Designing a nanobody against a chagasin domain protein from Methanocella arvoryzae

The chemical problem at this site is that hydrophobic and charged side chains sit next to each other on exposed β-strands. A binder has to cover the nonpolar surface while accommodating charges of both signs, which are costly to strip of water. The target is the proteinase inhibitor I42 chagasin domain-containing protein from Methanocella arvoryzae, and the binder is a 122-residue nanobody.

Target sequence: MYSNNNQNYNVKFMTTIAGLGSNGQVLEIHLRERLEIRLPESRISGYMWKYHEPGCPRLQLEDSDYREKGEARFTGLGERWWRFNAIATGECRLVFSLIRPWSAPSQEYFIVVRVS

Starting binder: QVQLQESGGGLVQAGGSLRLSCAVSGSGFTIALVDWYRQAPGKQRELVASLHRRVSPDYADSVKGRFTITRDNAKNTVYLQMNSLKPEDTAVYYCHARVKFSGLPYAIFSYWGQGTQVTVSS

Folding the sequences together gives this model.
Amino acid sequence: MYSNNNQNYNVKFMTTIAGLGSNGQVLEIHLRERLEIRLPESRISGYMWKYHEPGCPRLQLEDSDYREKGEARFTGLGERWWRFNAIATGECRLVFSLIRPWSAPSQEYFIVVRVS
Amino acid sequence: QVQLQESGGGLVQAGGSLRLSCAVSGSGFTIALVDWYRQAPGKQRELVASLHRRVSPDYADSVKGRFTITRDNAKNTVYLQMNSLKPEDTAVYYCHARVKFSGLPYAIFSYWGQGTQVTVSS
Repeated sequence: MYSNNNQNYNVKFMTTIAGLGSNGQVLEIHLRERLEIRLPESRISGYMWKYHEPGCPRLQLEDSDYREKGEARFTGLGERWWRFNAIATGECRLVFSLIRPWSAPSQEYFIVVRVS
Repeated sequence: QVQLQESGGGLVQAGGSLRLSCAVSGSGFTIALVDWYRQAPGKQRELVASLHRRVSPDYADSVKGRFTITRDNAKNTVYLQMNSLKPEDTAVYYCHARVKFSGLPYAIFSYWGQGTQVTVSS
């Protein structure tokens, strides 16, 4: 594999992980870094996290999926995750809602992201 | 529980001013984020102003420089000062609060007010 300064800079750029503990907070990341939001979700509860798009032009959604946790595989417990790439400097907000049909949203998650 | 009550709407001539209030009642919570939205007949609800504890207020381009969002922490009340009003500002204005309860450190819950009508006549 050919290595150069761009590949070395990409290896140095971090992925910041944010979960429920960061709810309502301000996070600072750098241009070209990644942010991964991880939120707990039970596959059998009927509740699902919804990411509100288009959220922020400074963060490009790269991928999202659901993952079951090993110790809870028989109960359907796991987490939903979203991975974003910081593509422009500035400040913006990501908002997620935990939704089930015929019910009011049970809770929300939001984070303010500053890209520098 | 948490309830939001808007007030201060009414009829005003173009060029005039109004101050909307959003009183947030209840206990055991802190306000993490407050937004003002508006919805004109036949249009989608749009964000007008947003206030987070740790960042400068943000405004829609259509109201920037004319509207100011502020908060009185002692009264748990959020204000929208609307100056230089235009007929295009005519809408029902809603406040929307995102709160954290002291016993639920990881969850945020959101609440809407019922809205207050603002009518700007030419």

All structures and outcomes here are computed predictions, untested by experiment. Numbering runs sequentially along each chain, with no antibody scheme applied.

The target presents Val26, Val95, Phe110 and Val112 among the charged Glu91, Arg93, Glu108 and Arg114, with a loop around Asn23 nearby. All three binder CDR loops reach the site. Each trial modifies the current lead, meaning the best design so far, and its substitutions are carried forward only if they improve on it.

Trial 1. The substitution p.Ile108Val shortens a binder CDR3 residue that rests against target Asn23, Glu108 and Phe110 and hydrogen-bonds to Glu108, backbone to backbone. It is worth a look, because it hardly moves predicted binding. Valine keeps the same contacts, suggesting that the extra methyl group contributes little. The starting design remains the current lead.

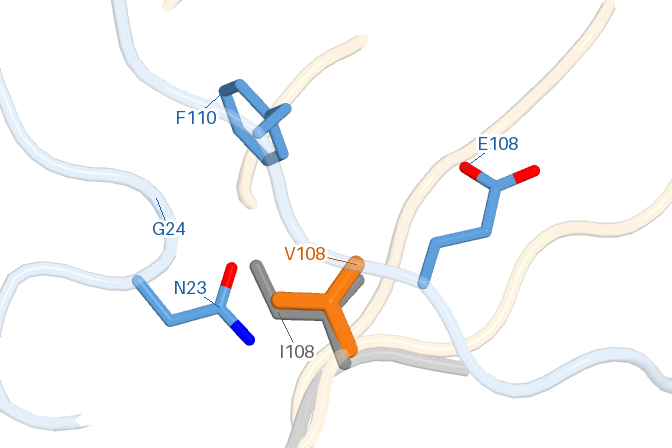
Binder p.Ile108Val is shown with the old side chain in gray, the new one in orange, and target Asn23, Gly24, Glu108 and Phe110 in blue. Each close-up shows one of several predicted models, with close polar atoms joined by dashes; the text counts only contacts that most of the models share.

Trial 2. In p.Val55Lys + p.Ser110Tyr, the binder gives up a CDR2 valine that grazes target Val26, Glu91 and Val112, and a CDR3 serine that hydrogen-bonds to target Glu108. If both are applied, binding is predicted to fall sharply. No reliable bound arrangement emerges. Charge near the target valines or crowding by tyrosine could be responsible.

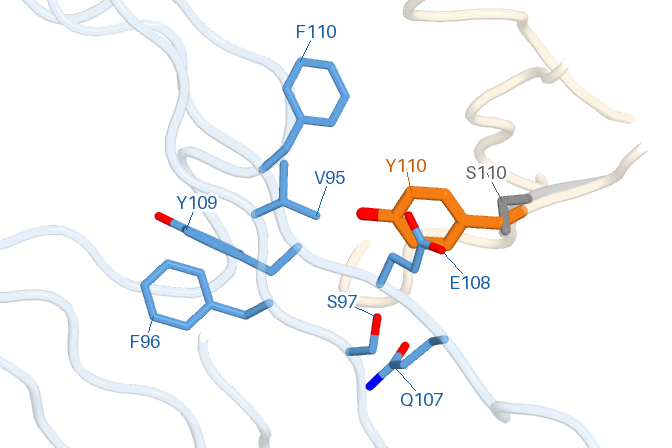
Binder p.Ser110Tyr is overlaid on the earlier pose near target Val95, Gln107, Glu108 and Phe110.

Trial 3. The set p.Ala32Leu + p.Leu33Gly + p.Asp35Thr alters CDR1. Binder Ala32 and Leu33 touch target Phe110, while target Arg93 lies against Leu33 and forms a salt bridge with binder Asp35. This variant is predicted to stick far worse than the current lead and cannot be placed confidently. Disrupted packing and the lost charge pair are both plausible causes.

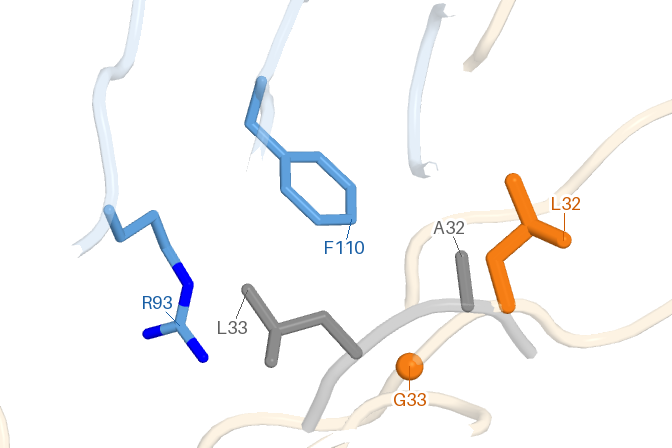
Binder p.Ala32Leu + p.Leu33Gly is shown with target Arg93 and Phe110.

Trial 4. With p.Ala107Asn, an amide replaces the binder CDR3 methyl group lying against target Gln107. Predicted binding is about the same, so alanine stays. Asparagine only brushes target Asn23 and Gln107, apparently fitting without adding anything useful.

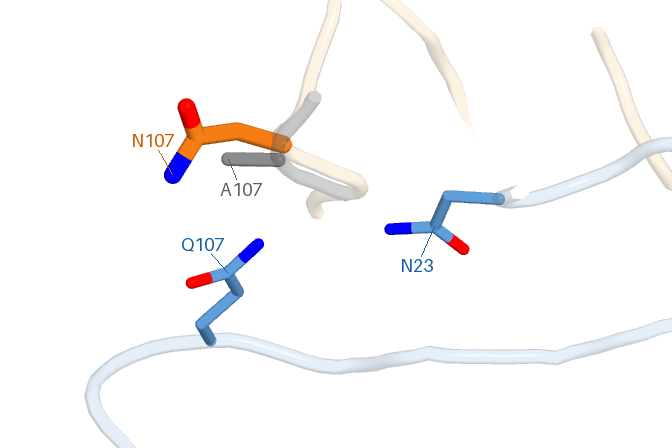
Binder p.Ala107Asn appears beside target Asn23 and Gln107.

Trial 5. The substitution p.Phe109Leu removes a binder CDR3 ring that contacts target Ser106 and Gln107. If it is applied, binding is expected to go down. The resulting geometry is uncertain, but a broad, flat ring may cover this stretch of strand better than leucine can.

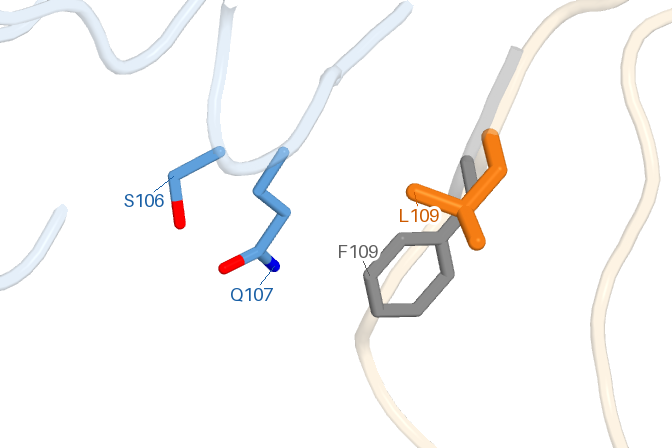
Binder p.Phe109Leu is drawn with target Ser106 and Gln107.

Trial 6. Next, p.Asp35Glu lengthens the binder acid that pairs with target Arg93. The binder bearing it is predicted to stick far worse than the current lead, and no dependable complex is found. Since the charge is unchanged, the likely issue is reach: an extra methylene can misplace a carboxylate in a closely fitted salt bridge.

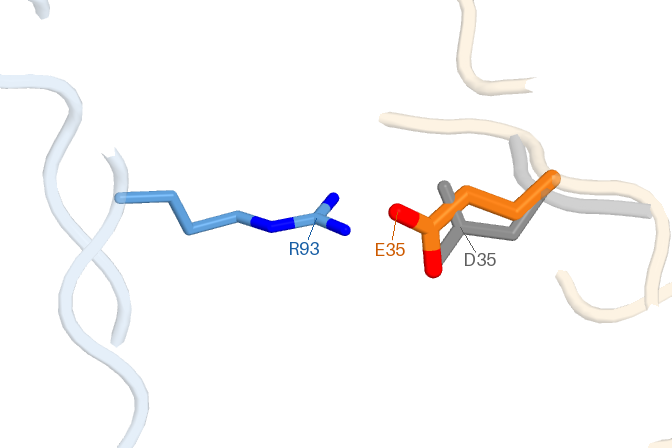
Binder p.Asp35Glu is superimposed on the earlier pose beside target Arg93.

Trial 7. The substitution p.Arg98Glu reverses a CDR3 charge. Binder Arg98 forms a salt bridge with target Glu108 and touches Phe110, but also sits near the positive target Arg93. The reversal is instructive, because it severely impairs predicted binding. There is no trustworthy structure to inspect, though glutamate probably turns attraction to target Glu108 into repulsion and covers Phe110 poorly.

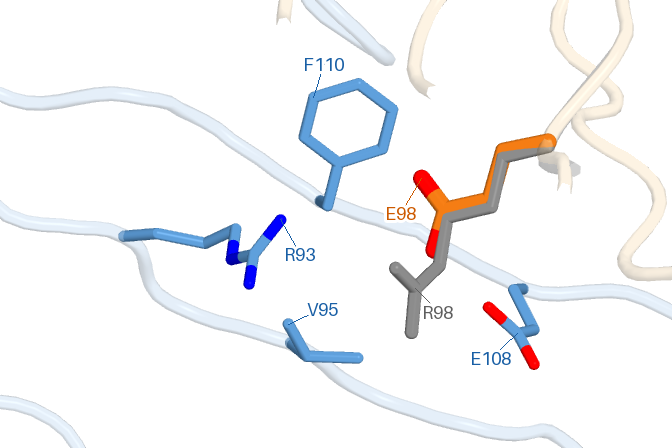
Binder p.Arg98Glu is laid onto the earlier pose among target Arg93, Val95, Glu108 and Phe110.

Trial 8. The set p.Ser50Glu + p.Val55Tyr + p.Phe109Gln changes the binder's CDR2 serine that hydrogen-bonds to target Arg93, its valine near target Val26 and Val112, and its ring on target Ser106 and Gln107. With these applied, computed binding drops steeply and the binder's placement is unresolved. Losing Phe109 probably contributes, given trial 5, but the effects cannot be separated.

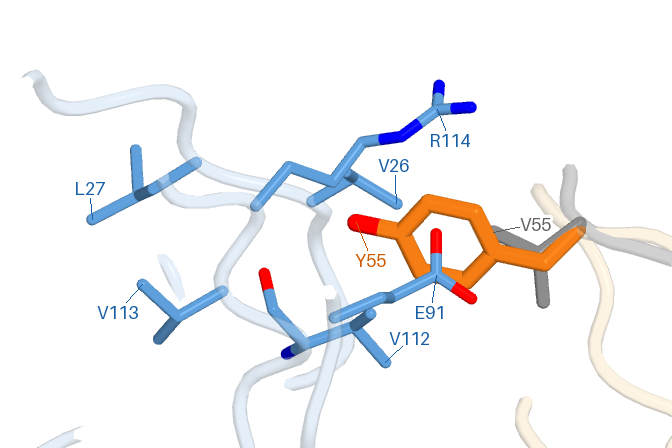
Binder p.Val55Tyr is overlaid on the earlier pose near target Val26, Glu91, Val112 and Arg114.

Trial 9. With p.Ala107Thr, the binder alanine against target Gln107 gains a branch and a hydroxyl. This variant is predicted to stick worse than the current lead. Threonine keeps the packing and even adds a hydrogen bond to Gln107, so the contacts do not explain the loss.

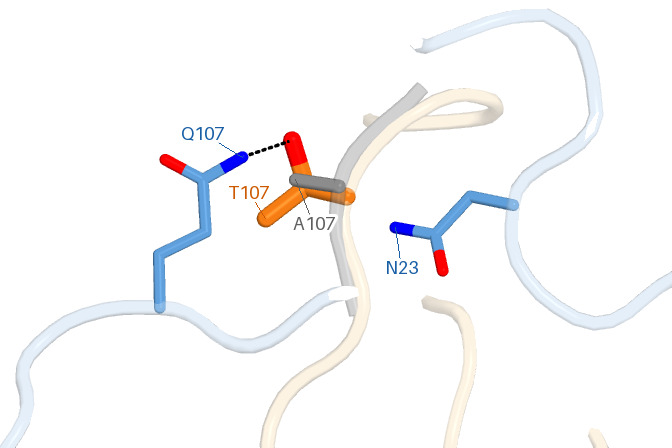
Binder p.Ala107Thr is shown with target Asn23 and Gln107.

Trial 10. The pair p.Val55Leu + p.Ile108Val extends the binder residue that skims target Val26, Glu91 and Val112, and trims the one on target Asn23, Glu108 and Phe110. It improves predicted binding and becomes the current lead. Binder Leu55 now packs against target Val26 and Val112, while Val108 keeps isoleucine's contacts. Elsewhere, binder His52 leaves target Val112, and binder Asp58 approaches the like-charged target Glu91. Because p.Ile108Val alone is neutral, leucine's longer nonpolar reach probably supplies the gain.

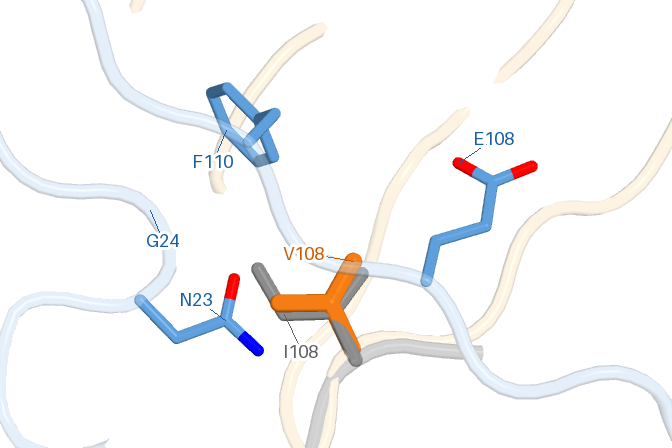
Binder p.Ile108Val appears with target Asn23, Gly24, Glu108 and Phe110.

Trial 11. The set p.Leu55Val + p.Tyr106Gly + p.Ser110Lys reverts that leucine and replaces the binder serine bonded to target Glu108. It also removes a CDR3 tyrosine that lies on target Leu20 and Gly21 and bonds through its backbone to Asn23. If these are applied, binding is expected to fall a long way. No convincing complex results. Lost packing and a more flexible loop may outweigh any attraction between lysine and target Glu108.

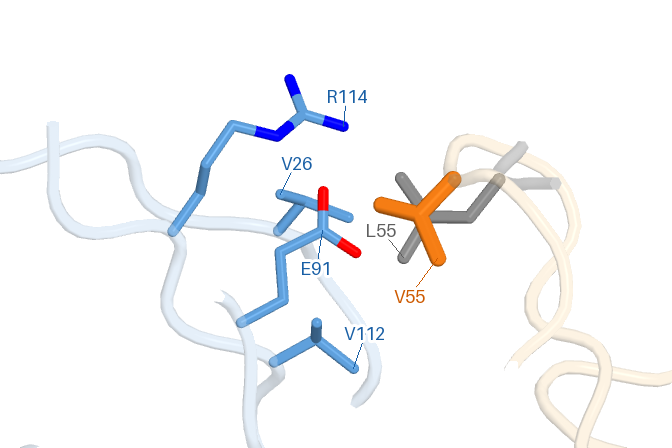
Binder p.Leu55Val is drawn with target Val26, Glu91, Val112 and Arg114.

Trial 12. The substitution p.Arg98Phe replaces the binder arginine that pairs with target Glu108, touches Val95 and Phe110, and sits close to Arg93. The binder bearing it is predicted to stick better, and it takes over as the current lead. Phe98 packs against target Val95, Glu108 and Phe110, although binder Val108 loses its packing on Glu108. Covering this patch without repelling target Arg93 seems to be worth more than the salt bridge.

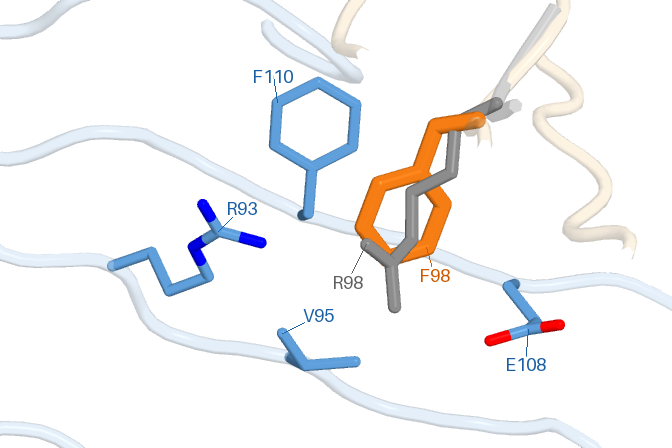
Binder p.Arg98Phe sits among target Arg93, Val95, Glu108 and Phe110.

Trial 13. In p.Ser50Arg + p.Ser110Thr, the binder exchanges the serines that hydrogen-bond to target Arg93 and Glu108, respectively. The pair greatly impairs predicted binding and leaves no well-defined pose. Placing arginine beside target Arg93 is a natural suspect, on both size and charge, but threonine may also contribute.

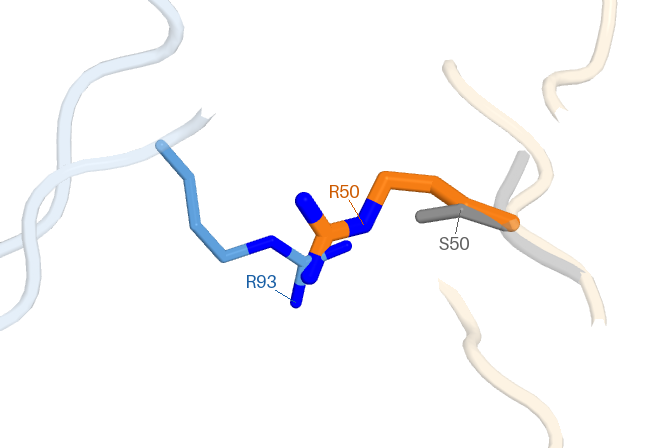
Binder p.Ser50Arg is superimposed on the earlier pose next to target Arg93.

Trial 14. The single substitution p.Ser110Asn changes a binder serine whose backbone and side chain both hydrogen-bond to target Glu108. If it is applied, modelled binding goes down. Asparagine still bonds to Glu108 and packs against it, but the backbone bond disappears and binder Phe109 loses contact with target Gln107. This suggests an unfavorable shift in that stretch of CDR3.

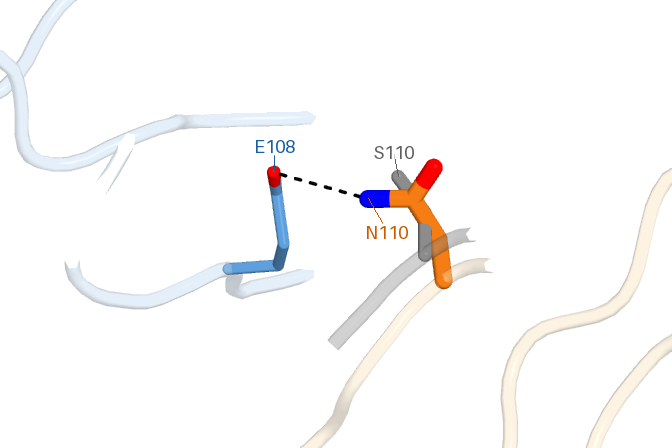
Binder p.Ser110Asn is shown beside target Glu108.

Trial 15. With p.Leu55Phe, a ring replaces the binder leucine, which in the current lead touches target Val26 and Arg114. This binder is predicted to stick far worse. Phenylalanine additionally reaches target Glu91 and Val112, and binder Tyr37 gains a hydrogen bond to target Arg93, yet binder Phe109 comes off target Gln107. The contacts alone do not account for so large a loss, though the ring may wedge the binder into a poorer orientation.

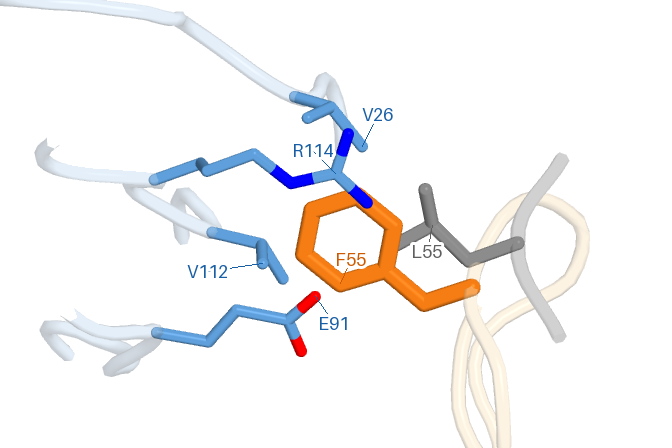
Binder p.Leu55Phe appears with target Val26, Glu91, Val112 and Arg114.

Trial 16. The pair p.Phe98Tyr + p.Val108Ile adds a hydroxyl to the binder ring on target Val95, Glu108 and Phe110, and restores isoleucine against target Asn23 and Phe110. It scarcely moves predicted binding and is not kept. Tyr98 packs only on target Phe110, while Ile108 matches valine's contacts. An uncharged ring against Phe110 may be what matters most at binder position 98.

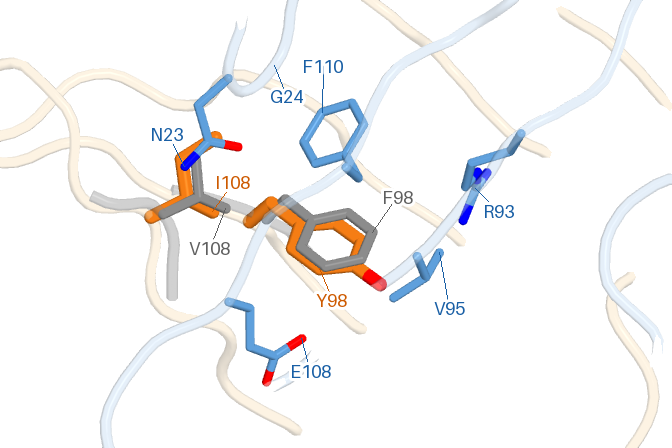
Binder p.Phe98Tyr + p.Val108Ile is drawn with target Asn23, Arg93, Val95, Glu108 and Phe110.

Trial 17. In p.Ser50Asn + p.Ser110Thr, larger neutral residues replace the binder serines bonded to target Arg93 and Glu108. If both are applied, expected binding falls heavily, with no credible bound structure. Added charge cannot be the cause here, so a poor steric fit is plausible. Threonine is shared with trial 13 and could explain both results.

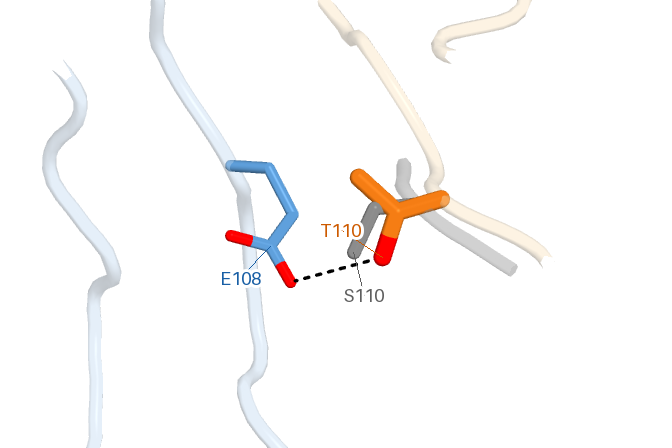
Binder p.Ser110Thr is shown next to target Glu108.

Trial 18. The set p.Asp58Asn + p.Tyr106Asn + p.Ser110Arg changes the binder's CDR2 acid near target Glu91, its tyrosine on target Leu20 and Gly21, and its serine bonded to target Glu108. This variant is predicted to stick better and becomes the current lead. Binder Asn58 just grazes Glu91, and Asn106 retains the Leu20 contact and the backbone bond to target Asn23. Binder Arg110 lies along Glu108 and forms a salt bridge with it, and Val108 regains its packing there. Relieved repulsion and the new charge pair are likely contributors, although neither is isolated.

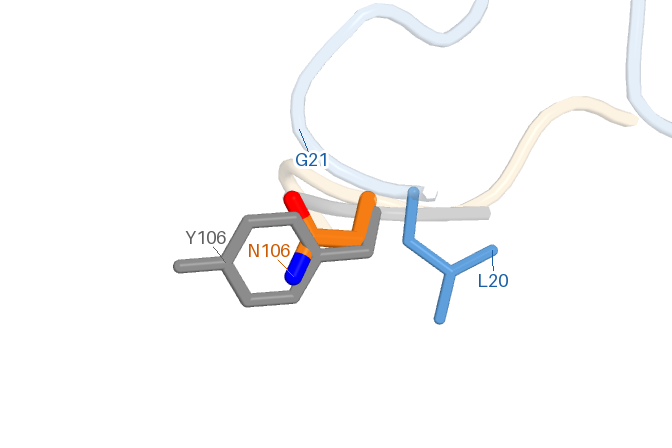
Binder p.Tyr106Asn appears beside target Leu20 and Gly21.

Trial 19. The set p.Arg53Pro + p.Ser102Thr + p.Gly103Pro alters binder CDR2 and CDR3 residues that have no persistent contact with the target. Predicted binding is essentially unchanged, so the set is not kept. The replacements also make no lasting contact, which probably explains the result, although binder His52 loses its packing on target Phe110.

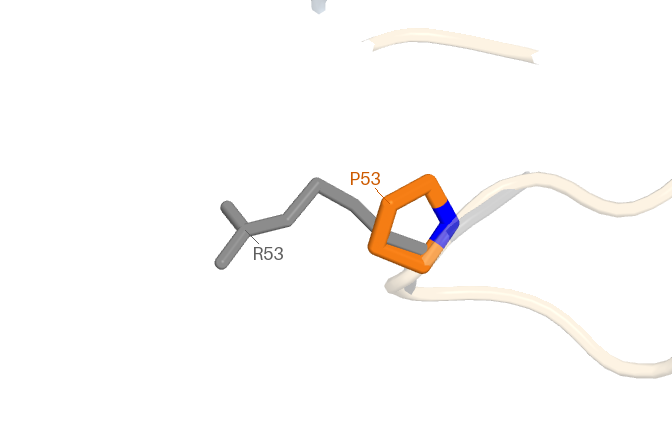
Binder p.Arg53Pro is shown with no target residue close enough to draw.

The best design overall comes from trial 18 and carries p.Val55Leu + p.Asp58Asn + p.Arg98Phe + p.Tyr106Asn + p.Ile108Val + p.Ser110Arg. It is predicted to bind far better than the start, with moderate confidence in the modelled interface.

Final binder: QVQLQESGGGLVQAGGSLRLSCAVSGSGFTIALVDWYRQAPGKQRELVASLHRRLSPNYADSVKGRFTITRDNAKNTVYLQMNSLKPEDTAVYYCHAFVKFSGLPNAVFRYWGQGTQVTVSS

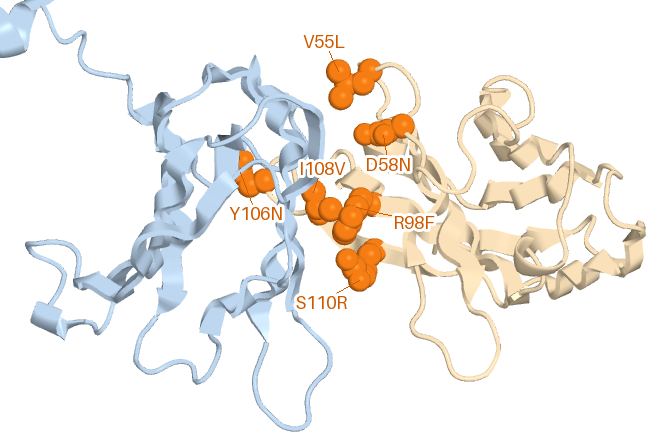
The final complex is shown with the target in pale blue, the binder in pale orange, and side chains that differ from the start as orange spheres.

For this target, the predictions favor nonpolar cover of the right size. Binder Ala32, Leu33, His52, Phe98 and Val108 surround target Phe110. Binder position 98 does best with an aromatic ring, and position 108, whose backbone pairs with target Glu108, accepts valine or isoleucine. Leucine suits binder position 55 over target Val26 and Val112, where valine seems too short and phenylalanine too bulky. Phenylalanine is preferred to leucine at binder position 109.

Around that core, the predictions favor closely fitted polar partners. Binder Asp35 and Ser50 hold target Arg93, while binder Lys100 and the backbone at position 106 engage target Asn23. Binder Arg110 facing target Glu108 and neutral Asn58 near target Glu91 are supported only as a package with Asn106. The binder substitutions to avoid are glutamate at 35 or 98, phenylalanine at 55, threonine at 107, leucine at 109 and asparagine at 110. Replacing Ser50 or putting glycine at 33 or 106 also looks risky, though that evidence comes only from combined substitutions.